Client: The target is a DUF2247 family protein from Pseudomonadota: MRSQSDILEDIANFKPMAGSWLPLDNLLNELWLAGEPSVSILPTLFGVFERFPADDGAGVLWSIVHGVEALPYNYEPLLRESYSRTPSEMARIMLARLAKSSGAA

The starting nanobody, numbered sequentially along its chain, is: EVQLVESGGGVVQPGGSLRLSCAASGFTSSEDTNYWYRQAAGIERELIASIYYNDKTDYVKSVKGRFTISRDNSENTMYLQMNSLRAEDTGLYYCAKFHFPRFGRRRRRPGIYLYWGQGTLVTVSS

A model of the two together, with the target as the first chain:
């Protein structure tokens, strides 16, 4: 079983090879199954949005959206910081979803 | 009450086709990621195809161009169309659903979870 920090390092270094996002999907699934992730994972996950600001990762980046929304953390401040740093389509979508939910969290 | 049930496995000759189905019940959300995995004897279970929230799909190299994942949300059913089958495609095929329950004031279920079907056997026999 790999540590959370080893998994996050691989996520932070991910680049799609030949257009494939499956390795990122595998890393994200490994992260979700490793136990309850700490709030400290959020900068790395939102960093993926920042590195690929026009992309949805062939759908894989929805795992980040849904996974973060399932966690018991107030992610909004970090998400807004990420968007401010590097506007990304997935962060914009996630902020819009947050506004629609009327602050349920 | 949450259940995934595969069907459609069987014996087929090389070059043949099969279509697998995965019926989902007891899930309250369609925002999950859906997968097909397979397991040959003596090998770890392998992801082979995925379909994401926005209906985009991806495949491992060994099946790309031969297998097609799809779903019908109105029937809560996912499919795997397998064409040009080879002997190395023999194995137990599982559907899986990565479920992301929405967080709320009271959590009634465990957090993020991966649900599995029981599997359907595909045998490609020369």

Consultant: Every structure here is predicted, and every verdict on binding is computed from those structures rather than measured.

Client: For binding to the target, is the binder's Y52→F mutant an upgrade or a downgrade?

Consultant: A predicted downgrade, so the starting design stays as the reference, the best so far and the base for each new mutant. In CDR2, Y52 lies against the target's D25, G59 and V60 and hydrogen-bonds to D25. Phenylalanine keeps the packing but lacks the hydroxyl for that bond, which probably explains the drop, though the binder's D58 and I112 also lose contacts.

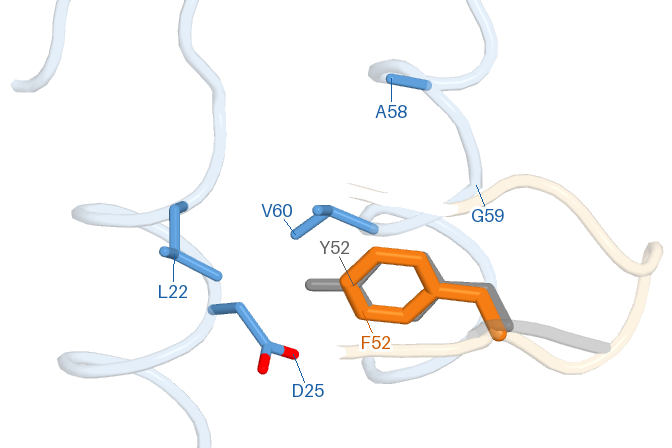
Y52→F is shown with the old side chain gray, the new one orange, and target residues including D25, G59 and V60 blue. These views use one predicted model apiece and draw its polar contacts as dashes; the description keeps to bonds found in a majority of the models.

Client: Would E31→I likely compromise the binder's hold on the target?

Consultant: Yes, the predicted hold is far weaker. In CDR1, E31 forms a salt bridge with target R97 and a backbone hydrogen bond to target H66. Isoleucine still rests on H66 but makes neither bond, suggesting that a greasy, branched side chain suits this charged patch poorly.

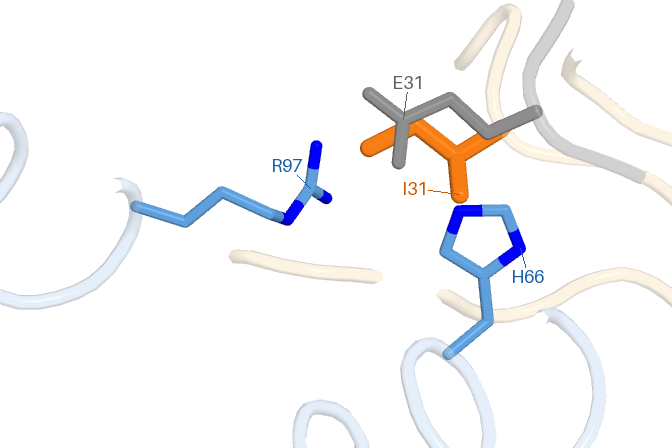
E31→I is shown beside target H66 and R97.

Client: Is Y52→F/F100→S bad news for binding?

Consultant: Yes, very bad news in the prediction. The mutant cannot be placed reliably on the target, so its contacts are unknown. Besides removing the Y52 hydroxyl, it takes away a CDR3 ring that covers target W32, S63, H66 and G67. It fares worse than Y52→F alone, which suggests that ring matters.

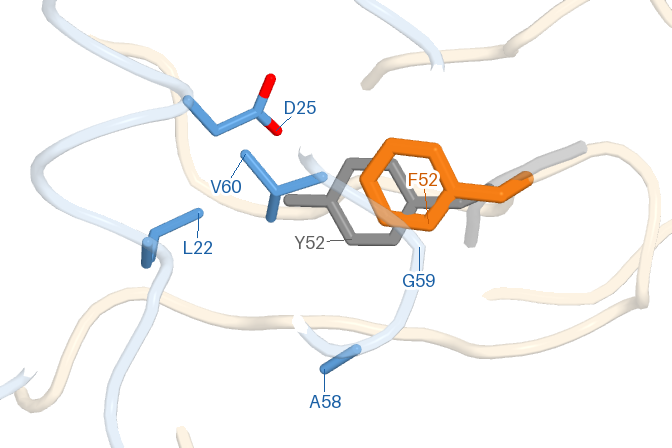
The Y52→F swap is shown near target D25, G59 and V60.

Client: What is your best estimate: does K56→H strengthen, weaken or preserve binding?

Consultant: It weakens binding, by this computed estimate. The binder's K56, in CDR2, forms a salt bridge with the target's D56. Histidine keeps contact with target A58 and adds a hydrogen bond to the backbone of G59, but it is mostly uncharged, and the new bond apparently cannot replace the lost charge pair.

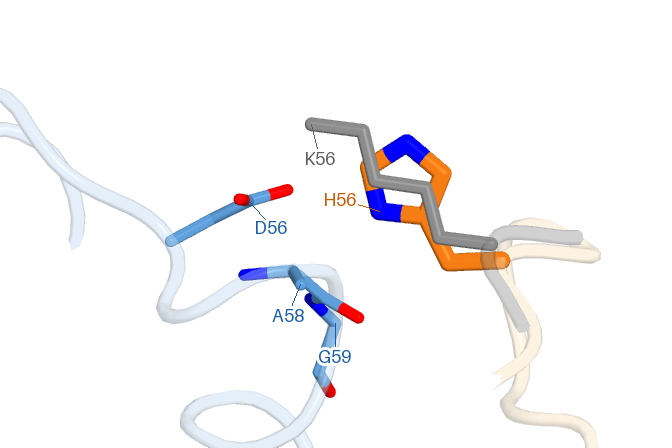
K56→H is shown with target D56, A58 and G59.

Client: Does Y35→F/Y53→S weaken or strengthen binding?

Consultant: It greatly weakens predicted binding, and no dependable model of the complex emerges. In the reference, Y35 of CDR1 hydrogen-bonds to target D25 and N29, while Y53 of CDR2 leans on target W62 and H66. One swap removes a hydroxyl and the other a ring, and either or both could be responsible.

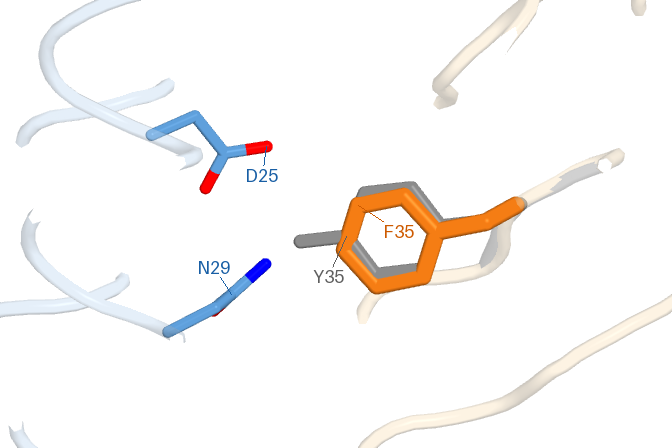
Y35→F is laid onto the reference's pose beside target D25 and N29.

Client: Is P101→V an upgrade or a downgrade?

Consultant: A predicted upgrade, and it becomes the reference. Either residue at this CDR3 position only grazes target A70. The gain appears next door, where the binder's R102 now packs against target E69, forms a salt bridge with it and hydrogen-bonds to target S101. Removing proline's backbone constraint may let the loop present that arginine better.

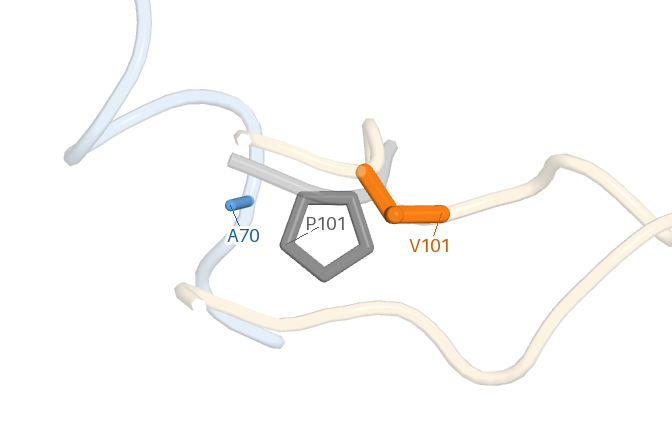
P101→V is shown next to target A70.

Client: Would Y52→D likely compromise the hold?

Consultant: Yes, severely by the prediction, with no trustworthy placement of the binder. The reference's tyrosine hydrogen-bonds to target D25 and covers A58, G59 and V60. Aspartate removes the ring and would bring a negative charge toward D25, so lost packing and repulsion are both plausible causes.

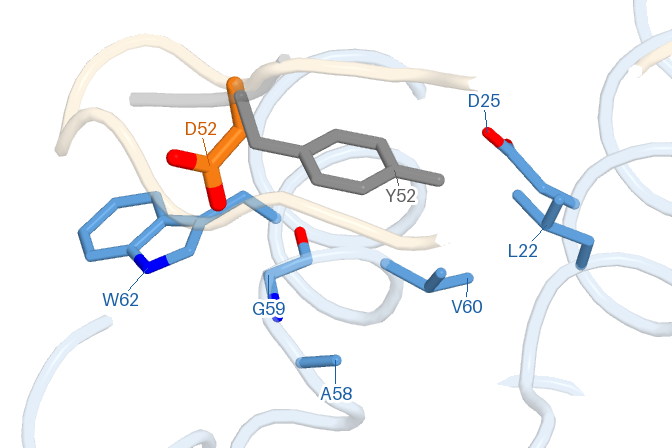
Y52→D is laid onto the reference's pose among target D25, A58, G59 and V60.

Client: Is F98→Y/I112→R bad news for binding?

Consultant: Yes, modelled binding falls sharply. Both swaps are in CDR3. Y98 keeps target N29 and W32 but loses L33. R112 gives up isoleucine's packing on target G67 and A70, while gaining a salt bridge to E36 and hydrogen bonds to the backbone of W32 and G35. New polar bonds evidently don't guarantee improvement, though neither swap can be blamed alone.

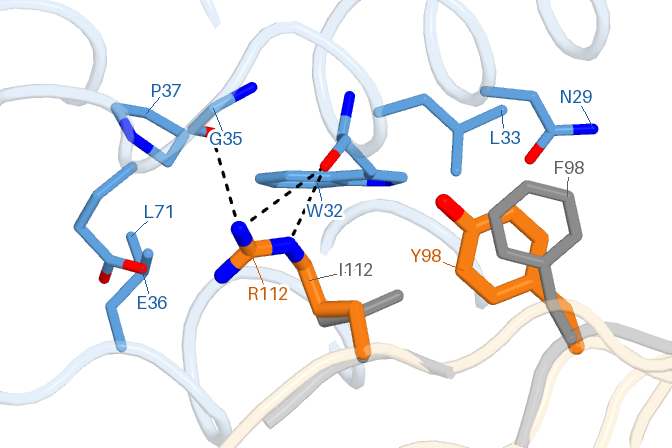
F98→Y/I112→R is shown with target N29, W32, L33, G35 and E36.

Client: By your estimate, does Y35→P/R102→W strengthen, weaken or preserve binding?

Consultant: It is expected to weaken it. Proline loses the tyrosine's hydrogen bonds to target D25 and N29 and makes no lasting contact. Tryptophan merely brushes target E69, giving up arginine's salt bridge there and its hydrogen bonds to target S101 and the R97 backbone. Both polar attachments go together, so their shares of the loss are unknown.

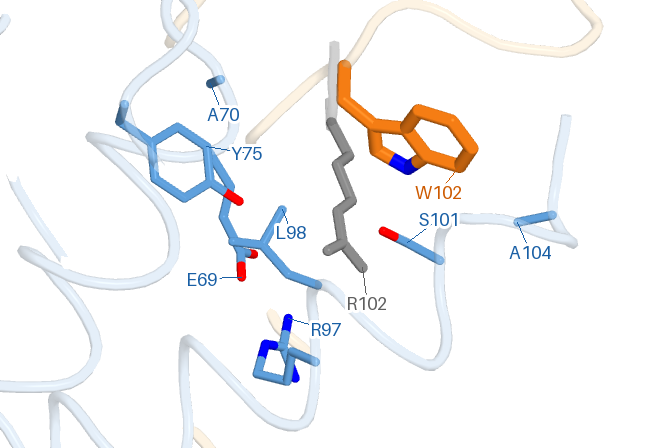
The R102→W swap is shown among target E69, R97 and S101.

Client: Does T33→N weaken or strengthen binding?

Consultant: It strengthens predicted binding and joins P101→V in the reference. In CDR1, threonine hardly reaches target D25, whereas asparagine hydrogen-bonds to target S63. Its longer reach and amide tip probably account for the gain, even though the binder's framework residue L47 loses contact with target N26.

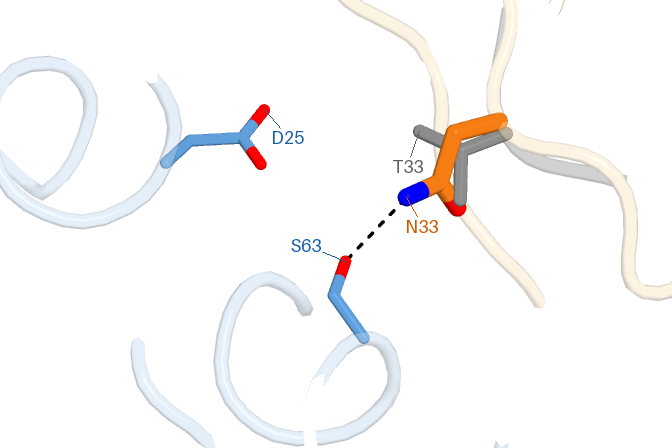
T33→N is shown with target D25 and S63.

Client: Is E31→D an upgrade or a downgrade?

Consultant: Neither; it is a predicted sideways move and isn't kept. The shorter aspartate loses the salt bridge to target R97, but stays against H66 and makes a backbone hydrogen bond to it that the current reference lacks. So the bridge itself looks dispensable, and the trouble with isoleucine may lie in its shape or lack of polarity.

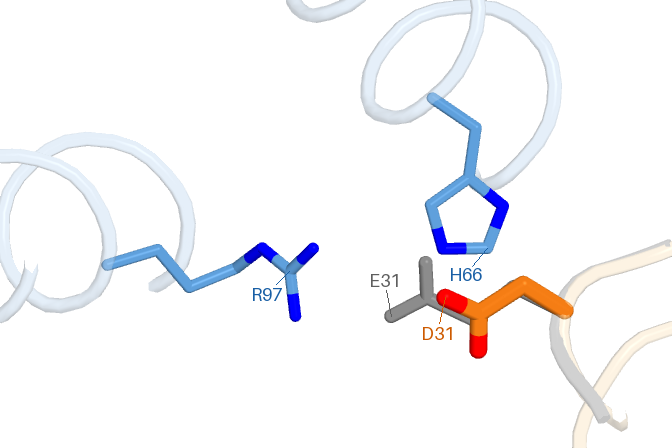
E31→D is shown beside target H66 and R97.

Client: Would N54→G/F98→M likely compromise the hold?

Consultant: Unlikely; the hold is predicted to tighten, and both swaps enter the reference. Position 54 in CDR2 has no stable contact just before or after the swap, and M98 keeps target N29 while losing W32 and L33, so the local contacts don't explain the gain. Elsewhere, binder L47 regains target N26, binder D58 meets target A58, and the backbone of binder Y59 hydrogen-bonds to target S20. The nanobody may be settling differently, through either swap or both.

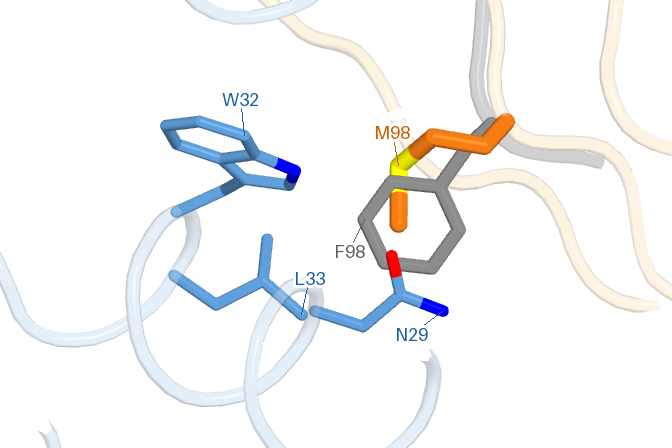
The F98→M swap is shown with target N29, W32 and L33.

Client: Is N33→S bad news for binding?

Consultant: No, the prediction is neither good nor bad, and N33 stays. Serine only skims target S63 and loses the hydrogen bond, while binder E31 gains a backbone bond to target H66. That may compensate, or the S63 bond may matter less than T33→N suggests.

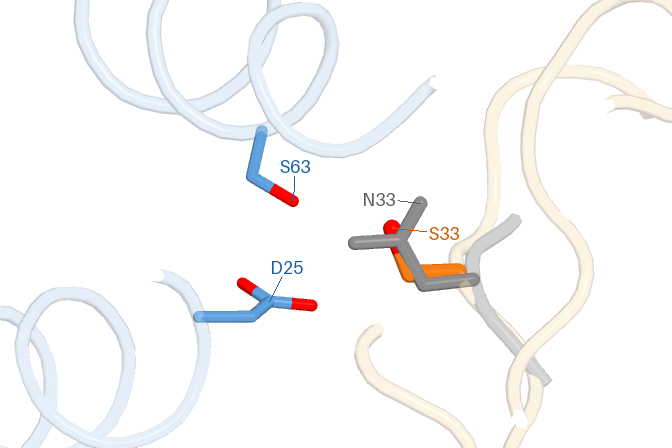
N33→S is shown with target D25 and S63.

Client: What is your estimate for Y59→L: stronger, weaker or preserved binding?

Consultant: Preserved, as computed, so the reference stands. Leucine at this CDR2 position loses the backbone hydrogen bond to target S20 and makes only glancing contact with S20 and L22. The bond from binder E31 to target H66 appears again. The tyrosine ring seems to contribute little.

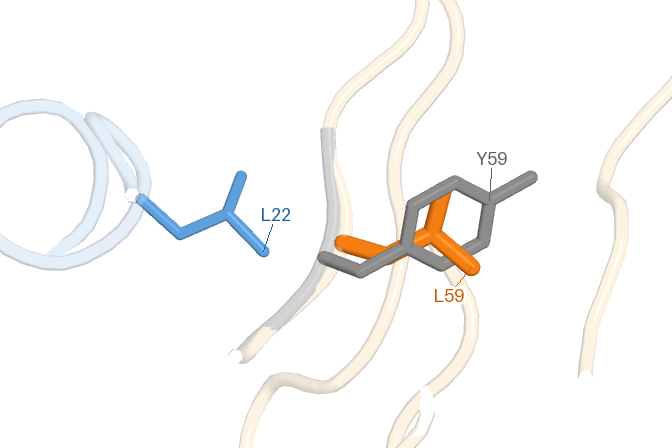
Y59→L is shown near target L22.

Client: Does Y59→F weaken or strengthen binding?

Consultant: Neither; predicted binding is steady, and the swap isn't kept. Phenylalanine retains the backbone bond to target S20, while binder E31 bonds to target H66 and binder K61 touches target A18. Unlike the hydroxyl of Y52, this one has no bond to the target, which probably makes it expendable.

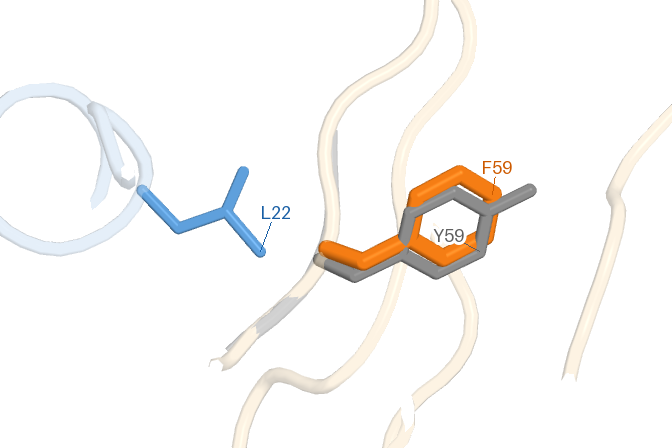
Y59→F is shown near target L22.

Client: Is Y59→K an upgrade or a downgrade?

Consultant: Neither; the prediction moves sideways and Y59 stays. Like leucine, lysine loses the bond to target S20 and lightly touches S20 and L22, while binder E31 gains its bond to target H66. Tolerance of aromatic, aliphatic and charged residues suggests a side chain at the fringe of the interface.

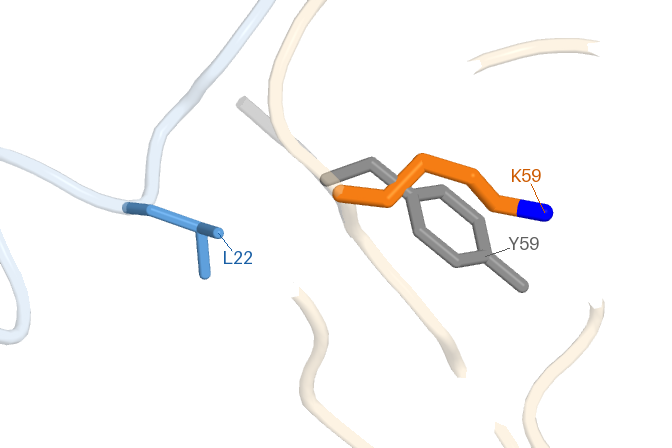
Y59→K is shown near target L22.

Client: Would Y53→I likely compromise the hold?

Consultant: Unlikely; the modelled hold stays about the same, and the reference is unchanged. Isoleucine rests against target W62 just as tyrosine does, so a sizeable hydrophobic side chain seems sufficient there, with or without a ring.

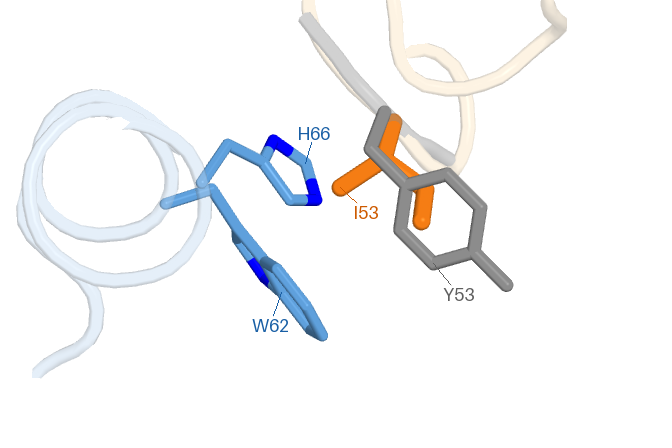
Y53→I is shown beside target W62 and H66.

Client: Which design comes out best overall?

Consultant: The one carrying T33→N/N54→G/F98→M/P101→V. Its predicted binding is far better than the starting design's, and its interface is modelled with confidence. Its sequence is: EVQLVESGGGVVQPGGSLRLSCAASGFTSSEDNNYWYRQAAGIERELIASIYYGDKTDYVKSVKGRFTISRDNSENTMYLQMNSLRAEDTGLYYCAKMHFVRFGRRRRRPGIYLYWGQGTLVTVSS

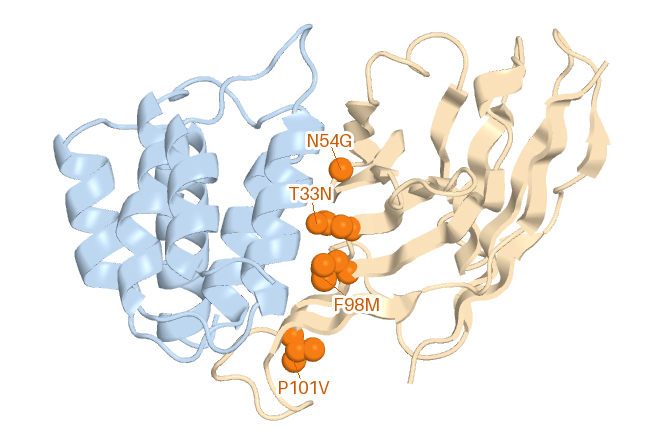
The whole final complex is shown with the target pale blue, the binder pale orange and the side chains that differ from the start as orange spheres.

Client: What does this target want from a binder?

Consultant: The predictions favor polar partners for its acidic residues. Target D25 takes hydrogen bonds from binder Y52 and Y35, target D56 pairs with binder K56, and target E69 pairs with binder R102. Single swaps support tyrosine at 52 and lysine at 56, while the case for Y35 and R102 rests on contacts and paired swaps. Binder position 31, near target H66 and R97, does equally well with either acidic residue, and position 33, near target S63, accepts asparagine or serine.

They also favor hydrophobic cover from CDR3, with F100 on target H66 and G67, I112 on target W32, G67 and A70, and the untested F103 and L114 around target P72 and L33, respectively. Valine is preferred to proline at binder position 101, apparently for its effect on the loop, and G54 and M98 are favored as a pair. Position 53 accepts tyrosine or isoleucine, and position 59 is permissive.

The predictions argue against removing the hydroxyl or placing an acid at binder position 52, putting isoleucine at 31, or trading lysine for histidine at 56. With less certainty, because these swaps come in pairs, they also discourage shrinking F100, putting a charge at 112, and replacing Y35 or R102.